# Substitutions in a minibinder against a copper-binding protein

The target is a copper-binding protein, or possibly one domain of it. Its binding site is a surface of β-strands and neighbouring loops, where hydrophobic side chains lie among polar and charged ones.

Target sequence: MNKTLMAILLSVTATSVFASMDHSNMNQNKMDHSMMNMDGMSEVGMPAKGAQPDKVIHVVLNDDMTIQFKKEVNIEPNDVVQFVVMNVGKIDHEFTIGSAKEQLEHREMMKSMPHHMHDSGSAVTVKPGEAKQLLWHFHGDNRVEFACNIPGHAEAGMVKKVTL

Starting minibinder, 80 residues: QKYDELEEIINNRNDDLSLDEKLDILVERGIITEEDAEALREAGEELISKMPGKLAEVLIGNEEFYFYLDKNGYFHAIFQ

Predicted complex (target, then binder):
Amino acid sequence: MNKTLMAILLSVTATSVFASMDHSNMNQNKMDHSMMNMDGMSEVGMPAKGAQPDKVIHVVLNDDMTIQFKKEVNIEPNDVVQFVVMNVGKIDHEFTIGSAKEQLEHREMMKSMPHHMHDSGSAVTVKPGEAKQLLWHFHGDNRVEFACNIPGHAEAGMVKKVTL
Amino acid sequence: QKYDELEEIINNRNDDLSLDEKLDILVERGIITEEDAEALREAGEELISKMPGKLAEVLIGNEEFYFYLDKNGYFHAIFQ
């Protein structure tokens, strides 16, 4: 009887601490996620580095300005996808995930600051004969664009549009 | 097809099999020869020693594959 009452009191105290810490941590995590989303914010999702992917997509970049997915892949909302991005051409190519607006903004940035934005949570630059990976959690707008934003390449048709 | 099954076995990340074990399965099923398995093993060793980021081309029978080791330690085989 008395030992049980002490256990109950300890549980109530621990519950109060957890509830307060959970609320505080949840608010802090929401703020941190908002700041992290602002830094890597995208209308079509967010980086998923370190997550277990739901799907793996093999992407071929080529000098004919194509972005080829080797298999037909049905990306669904909330999927975490690992993109394995292979450059089989002889010049550098980029693979960037974003909305149409974000792709245009990134493309303009590449024109003004070439060689300074190689890799990010949403973009990889791949040298000839090399491969890189990019992990993405799809959410938000279902109108997704994949593009190479090296100056001139998207204008030459190096864009792949997908609606989820 | 043979190439689809080769890709499926090599690219499966949920089976907890090493490259060597996957190559043994491919040979046992007649999908590749022992010579093909040795070529893939040698390419895998080269990818390990040159990590990260290299893409190998490997000839299996008369067909070329891209072979890649990702940053998480998974091999990828992709028919050209």

All structures and binding outcomes here are computed, and none has been measured in an experiment.

At the start, the binder's strands lie against target His58, Val84, Met86 and Val88, and its backbone forms hydrogen bonds with target Lys70, Gly129 and Ala131. Each mutant is compared with the parent sequence, meaning the best design so far.

## 1. p.Asn72Ser

Binder Asn72 sits in a loop and only grazes target Gln133. The prediction for p.Asn72Ser: a better binder.

Serine makes the same marginal contact, while the backbone of binder Gln80 gains a hydrogen bond to target Lys70. A smaller loop residue may let the adjoining strand settle more favorably. This mutant becomes the parent sequence.

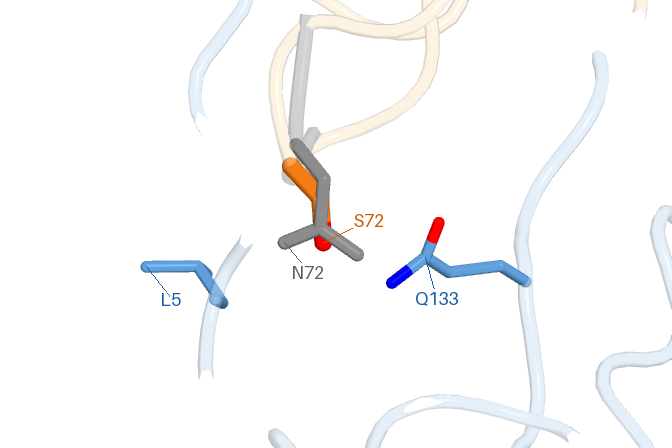
The p.Asn72Ser substitution, with the old side chain in gray, the new one in orange, and target Leu5 and Gln133 in blue. Each close-up shows one of several predicted models, with close polar atoms joined by dashes; only those that persist from model to model count as bonds in the text.

## 2. p.Glu7Trp/p.His76Gln

Binder Glu7, in the first helix, forms a salt bridge with target Lys71. Binder His76, in the third strand, hydrogen-bonds to target His58 and rests against both it and Val84. With p.Glu7Trp/p.His76Gln, predicted binding weakens sharply.

No reliable bound arrangement emerges. Tryptophan cannot form the salt bridge and glutamine lacks histidine's ring, so either change could be responsible.

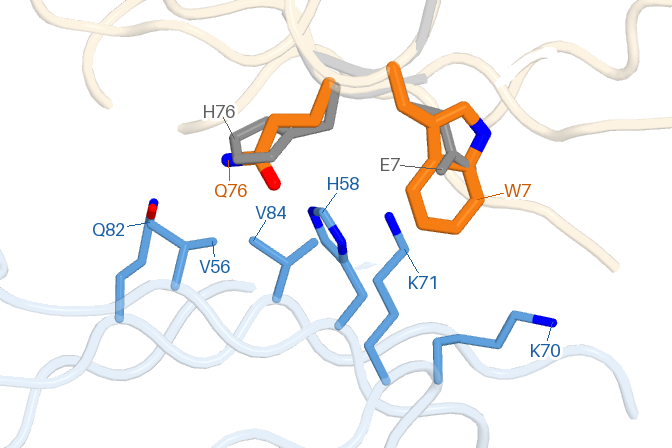
The p.Glu7Trp/p.His76Gln mutant laid onto the parent's pose, with target residues including His58, Lys71 and Val84.

## 3. p.Ser18Ala/p.Leu55Ala

Binder loop residue Ser18 has no steady target contact. Leu55, in the binder's first strand, lies against target Met86 and Glu130 and shares a backbone hydrogen bond with Gly129. In the model, p.Ser18Ala/p.Leu55Ala renders the binder less potent at binding the target.

Both alanines only brush the target, and the binder shifts. Despite new packing by binder Tyr66 and Gln80, it loses the Glu7 salt bridge, the Gly53 bond to target Ala131 and the Ile78 contact with target Lys70. Leucine's bulk may hold this edge in place, though its effect is not isolated.

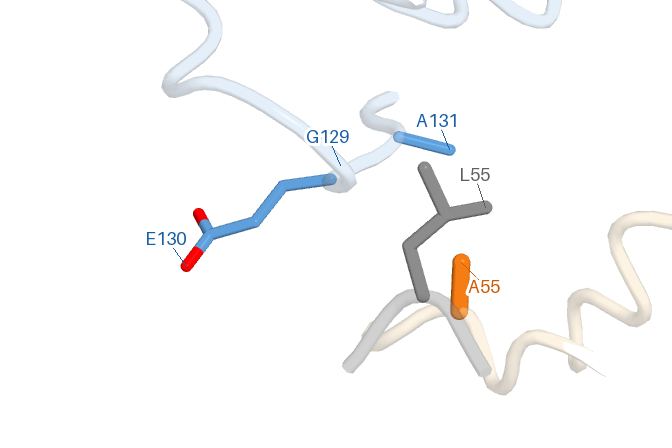
The p.Leu55Ala substitution near target Gly129, Glu130 and Ala131, with the parent laid onto the new pose.

## 4. p.Asn14Ser/p.Phe67Asn/p.Ser72Asp

Binder loop residues Asn14 and Ser72 lightly touch target Gln52 and Gln133, respectively, while Phe67 in the second strand has no steady target partner. Together, these substitutions are predicted to make the binder bind far worse.

The complex cannot be modelled with confidence. Phe67 may support the binder's own hydrophobic core, a role that asparagine fills poorly, but the three effects cannot be separated here.

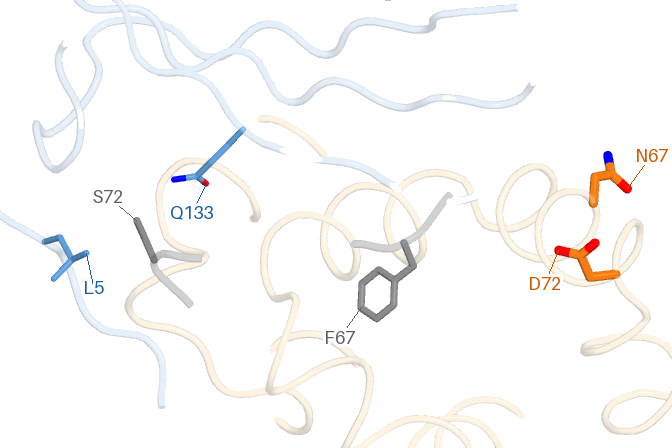
The p.Phe67Asn/p.Ser72Asp substitutions laid onto the parent's pose, with target Leu5 and Gln133.

## 5. p.Glu7Asp/p.Ser72Met/p.Phe79His

Binder Glu7 pairs with target Lys71, binder Ser72 skims target Gln133, and the backbone of binder Phe79, in the third strand, bonds to target Lys70. Introduced into the parent sequence, these substitutions produce a loss in predicted binding.

The salt bridge and backbone bond both survive, and Met72 adds packing against target Gln82 and Leu135. The contacts do not explain the loss, a reminder that added packing does not guarantee improvement.

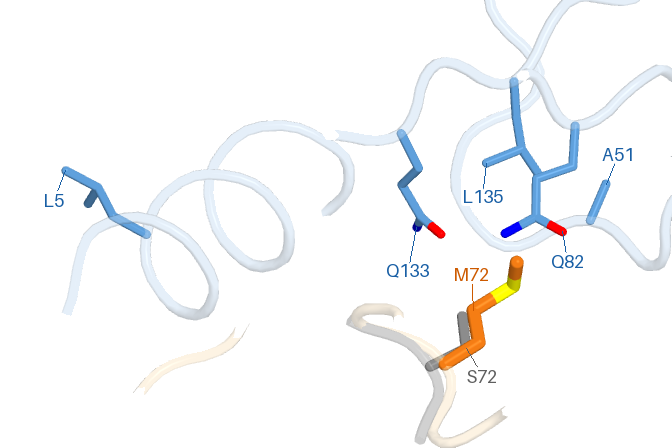
The p.Ser72Met substitution, with target residues including Gln82, Gln133 and Leu135.

## 6. p.Pro52Ser

Binder Pro52 lies in a loop and makes no lasting contact with the target. Following p.Pro52Ser, predicted affinity stays about level with that of the parent sequence.

The pose shifts, but serine finds no steady partner either, suggesting that proline's rigidity is dispensable here. The substitution is not carried forward.

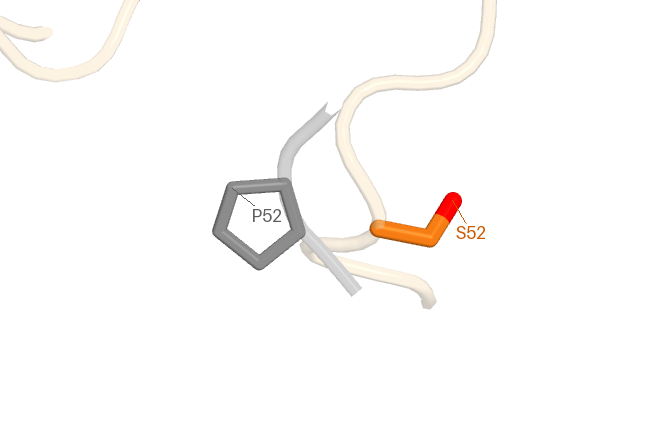
The p.Pro52Ser substitution, with no target residue close enough to be drawn.

## 7. p.Asp16Pro

Binder Asp16 is another loop residue without a steady target contact. The computed result for p.Asp16Pro: a worse binder.

Proline does not engage the target, yet the pose shifts and binder Leu55 gains contact with target Ala131. These contacts leave the loss unexplained, although proline's restricted backbone may distort the loop.

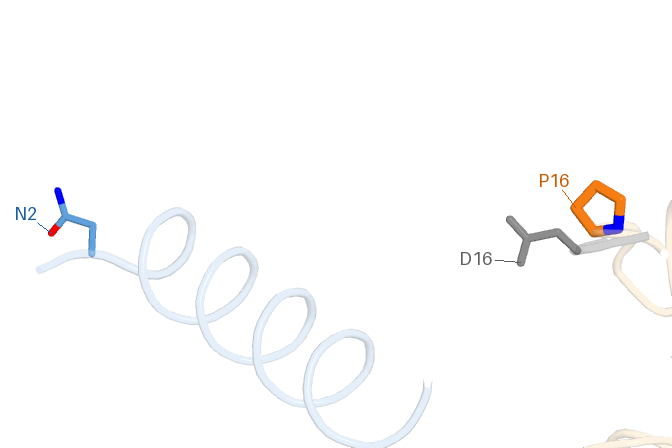
The p.Asp16Pro substitution, with target Asn2.

## 8. p.Gly53Lys/p.Lys71Trp

Both positions lie in binder loops: Gly53 bonds backbone to backbone with target Ala131, and binder Lys71 leans on target Gln133. With p.Gly53Lys/p.Lys71Trp, modelled binding weakens greatly.

No dependable pose is found. Glycine may allow a close backbone approach that lysine hinders, or tryptophan may be too bulky for its loop.

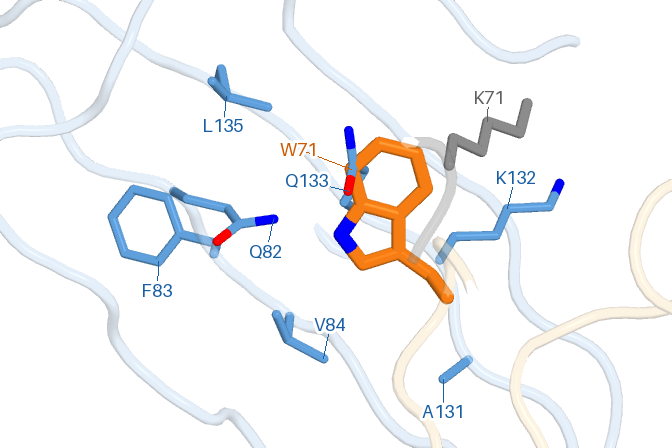
The p.Lys71Trp substitution laid onto the parent's pose, with target residues including Gln82, Val84 and Gln133.

## 9. p.His76Asn

Binder His76 combines a hydrogen bond to target His58 with packing against His58 and Val84. On its own, p.His76Asn is predicted to render the binder far less potent at binding the target.

The binder can no longer be placed confidently. Asparagine can form hydrogen bonds, but it probably lacks the reach and ring surface needed here.

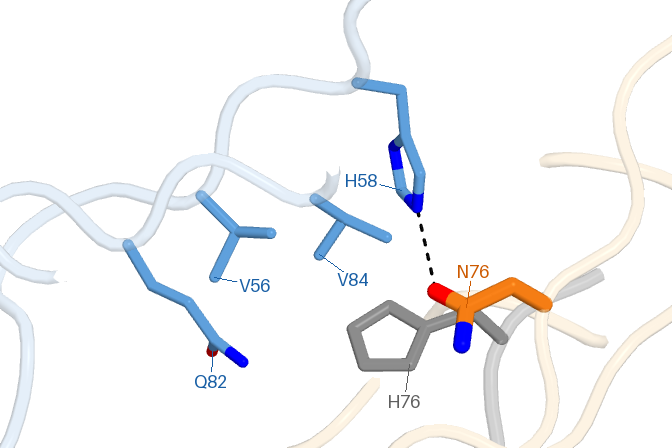
The p.His76Asn substitution, with target Val56, His58, Gln82 and Val84.

## 10. p.Arg13Ile/p.Leu55Tyr/p.Asp70Ala

Binder loop residue Arg13 rests on target Pro53 and hydrogen-bonds to target Gln82, which also bonds to Asp70 in the binder's second strand. Binder Leu55 contacts target Gly129, Glu130 and Met86. The three substitutions are expected to make the binder bind far worse.

No trustworthy complex results. Isoleucine and alanine cannot supply side-chain hydrogen bonds to Gln82, and tyrosine may crowd the space that leucine fills. Any of these could contribute.

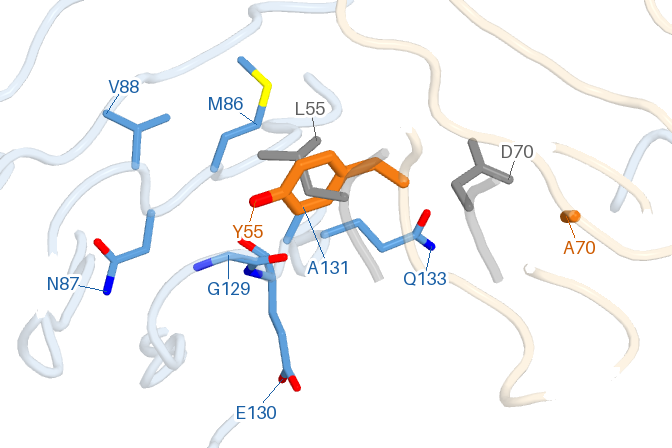
The p.Leu55Tyr/p.Asp70Ala substitutions laid onto the parent's pose, with target residues including Met86, Glu130 and Gln133.

## 11. p.His76Tyr

Here tyrosine replaces the binder histidine that faces target His58 and Val84. Introduced into the parent sequence, p.His76Tyr produces a large loss in computed binding.

The model gives no reliable pose. Tyrosine keeps an aromatic ring, but is larger and places its polar group farther out. Taken with the asparagine result, this suggests that both histidine's size and its bonding geometry matter.

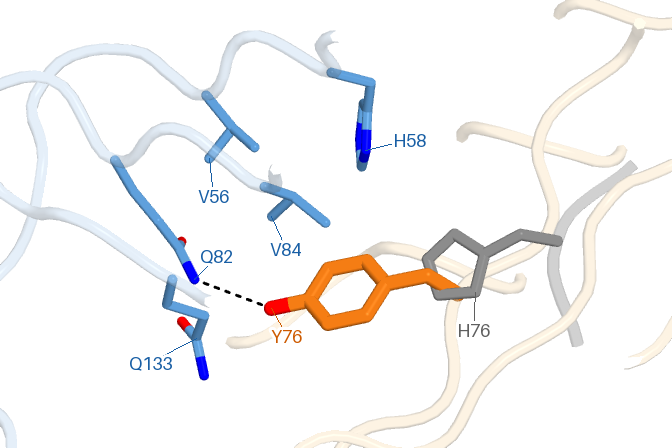
The p.His76Tyr substitution, with target Val56, His58, Gln82, Val84 and Gln133.

## 12. p.Glu7Gln/p.Arg13Lys

Binder Glu7 pairs its charge with target Lys71, while binder Arg13 contacts target Pro53 and Gln82. Following p.Glu7Gln/p.Arg13Lys, predicted affinity decreases relative to the parent sequence.

Neutral Gln7 has no steady partner, and Lys13 keeps the Gln82 hydrogen bond but loses the Pro53 packing. These losses apparently outweigh a new backbone hydrogen bond from binder Lys71 to target Gln133.

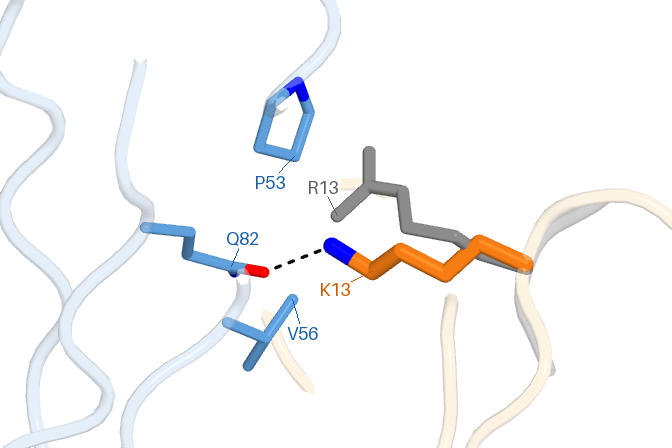
The p.Arg13Lys substitution, with target Pro53, Val56 and Gln82.

## 13. p.Ile48Met/p.His76Tyr

Binder Ile48, in the third helix, has no regular target contact, whereas His76 engages target His58 and Val84. The prediction for p.Ile48Met/p.His76Tyr: a far worse binder.

The bound arrangement is again uncertain. Tyrosine at position 76 causes a large loss by itself, and Met48 does not rescue it.

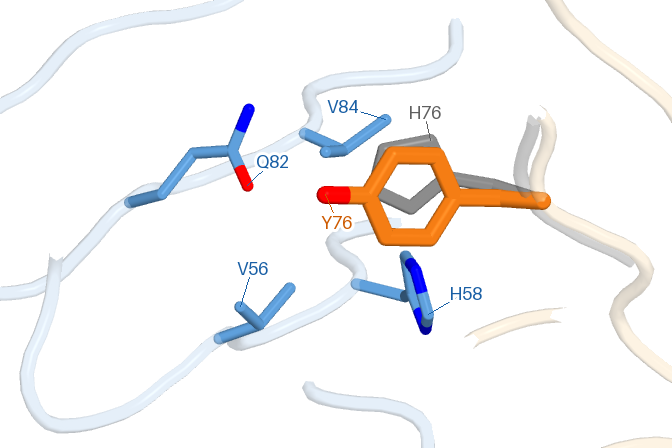
The p.His76Tyr substitution laid onto the parent's pose, with target Val56, His58, Gln82 and Val84.

## 14. p.Arg13Lys/p.Tyr74Phe

Binder Arg13 spans target Pro53 and Gln82, while Tyr74 in the binder's third strand has no steady target partner. With p.Arg13Lys/p.Tyr74Phe, predicted binding weakens.

Lys13 gives up both arginine contacts and lies against target Val56. Binder Leu55 gains packing with target Ala131, and binder Lys71 a backbone bond to target Gln133. Both Lys13 mutants lose the Pro53 contact, hinting that arginine's broad, flat tip fits better, though neither isolates the substitution.

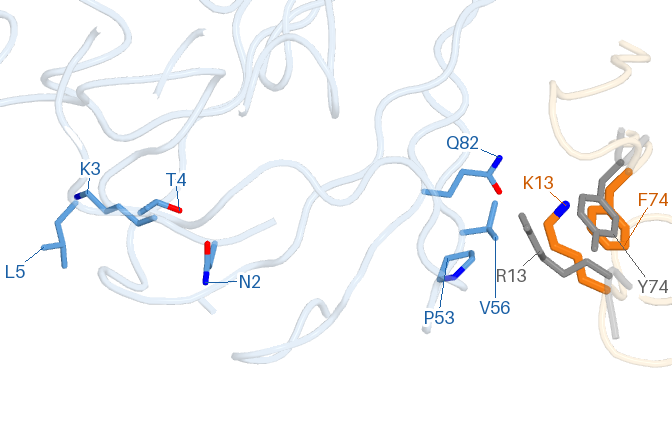
The p.Arg13Lys/p.Tyr74Phe substitutions, with target residues including Pro53, Val56 and Gln82.

## 15. p.Ser72Asp/p.Phe79Leu

Binder Ser72 scarcely reaches target Gln133, and binder Phe79 holds target Lys70 through its backbone. According to the model, p.Ser72Asp/p.Phe79Leu makes the binder bind the target better.

Asp72 now hydrogen-bonds to Gln133, and Leu79 preserves the backbone bond. A carboxylate suits glutamine's amide and may explain the gain, although leucine could also contribute. In hindsight, Asp72 alone is unlikely to account for the loss in mutant 4. Both substitutions enter the parent sequence.

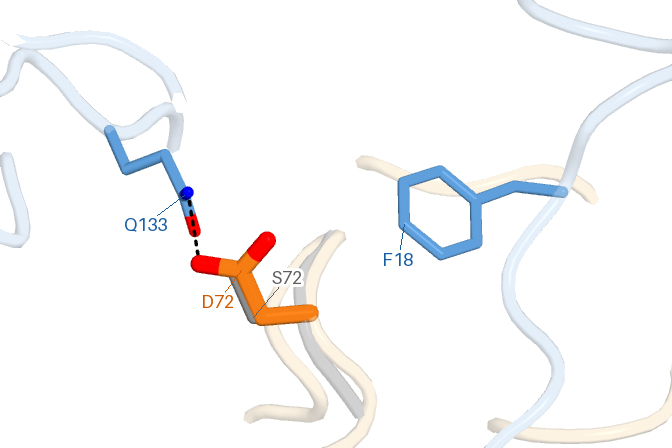
The p.Ser72Asp substitution near target Phe18 and Gln133, with the parent laid onto the new pose.

## 16. p.Asn14Lys/p.Lys71Glu/p.Ala77Val

In the new parent sequence, Asn14 grazes target Gln52, the backbone of binder Lys71 bonds to target Gln133, and Ala77 in the third strand lacks steady target contact. Introducing these substitutions produces a gain in predicted binding.

Lys14 brushes target Pro53 and Asp54, Glu71 rests against target Gln133, and Val77 still has no steady partner. Lysine may benefit from the negative charge of Asp54, and valine generally favors strands, but no single cause is established. All three are carried forward.

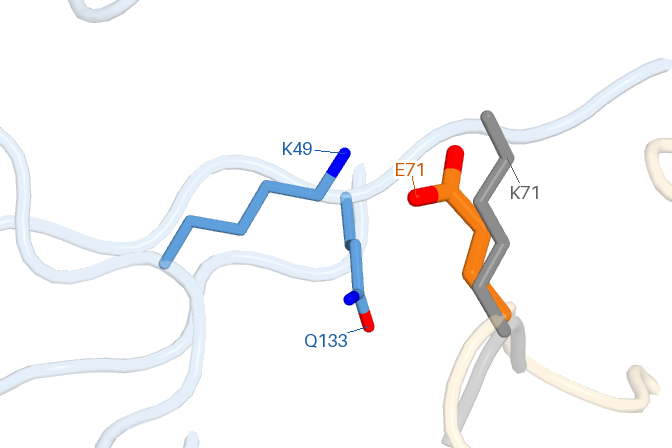
The binder's p.Lys71Glu substitution, with target Lys49 and Gln133.

## 17. p.Gly53Asp/p.Tyr66Ile

Binder Gly53 bonds to the backbone of target Ala131, and Tyr66 in the binder's second strand covers target Met86 and Val88. Following p.Gly53Asp/p.Tyr66Ile, computed affinity decreases against the parent sequence.

Asp53 keeps the backbone bond but brings a negative charge close to target Glu130, and Ile66 hardly reaches tyrosine's former partners. As the pose shifts, binder Lys54 gains a salt bridge to Glu130, while binder Tyr68 and Gln80 lose their hydrogen bonds to the target. Charge repulsion and thinner packing are both plausible causes.

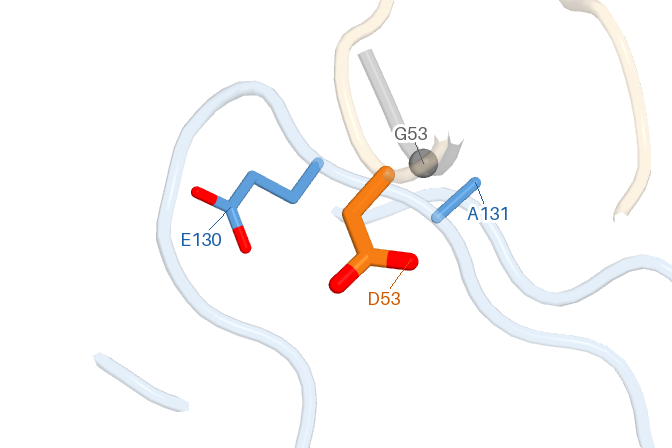
The p.Gly53Asp substitution, with target Glu130 and Ala131.

## The resulting design

The best design is mutant 16, which is predicted to bind far better than the start and has a confidently modelled interface. Relative to the start, it carries p.Asn14Lys/p.Lys71Glu/p.Asn72Asp/p.Ala77Val/p.Phe79Leu.

Final sequence: QKYDELEEIINNRKDDLSLDEKLDILVERGIITEEDAEALREAGEELISKMPGKLAEVLIGNEEFYFYLDEDGYFHVILQ

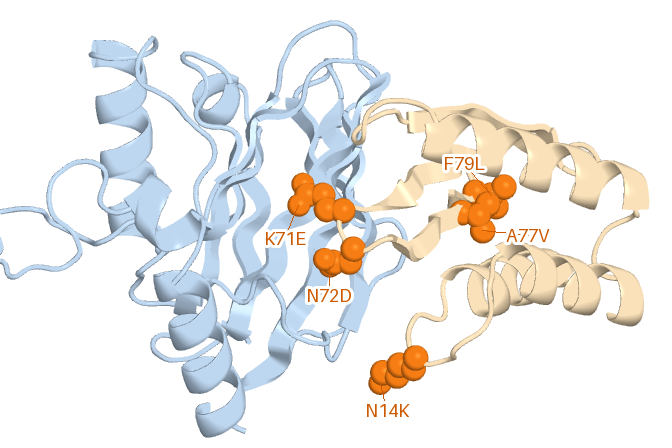
The whole final complex, with the target in pale blue, the binder in pale orange, and side chains that differ from the start as orange spheres.

## What this target wants from a binder

The predictions favor strands that cover the target's hydrophobic patch of Val84, Met86 and Val88, using binder Leu55, Tyr66, Tyr68 and Ile78. The clearest preference is histidine at binder position 76, facing target His58. Backbone hydrogen bonds secure the edges: binder Gly53 and Leu55 bond to target Ala131 and Gly129, and binder Leu79 and Gln80 to target Lys70.

Around this patch, the predictions favor complementary polar groups. Acidic binder Asp4 and Glu7 pair with target Lys71, binder Arg13 and Asp70 bond to target Gln82, and binder Glu71 and Asp72 meet target Gln133. Every predicted gain includes a change in the loop at binder positions 71 and 72.

Above all, the predictions argue against replacing binder His76, and they also disfavor proline at position 16. With less certainty, because the substitutions come in combination, they discourage giving Gly53 a charged side chain, shrinking Leu55 or Tyr66, exchanging Arg13 for lysine, neutralizing Glu7 or making Phe67 polar.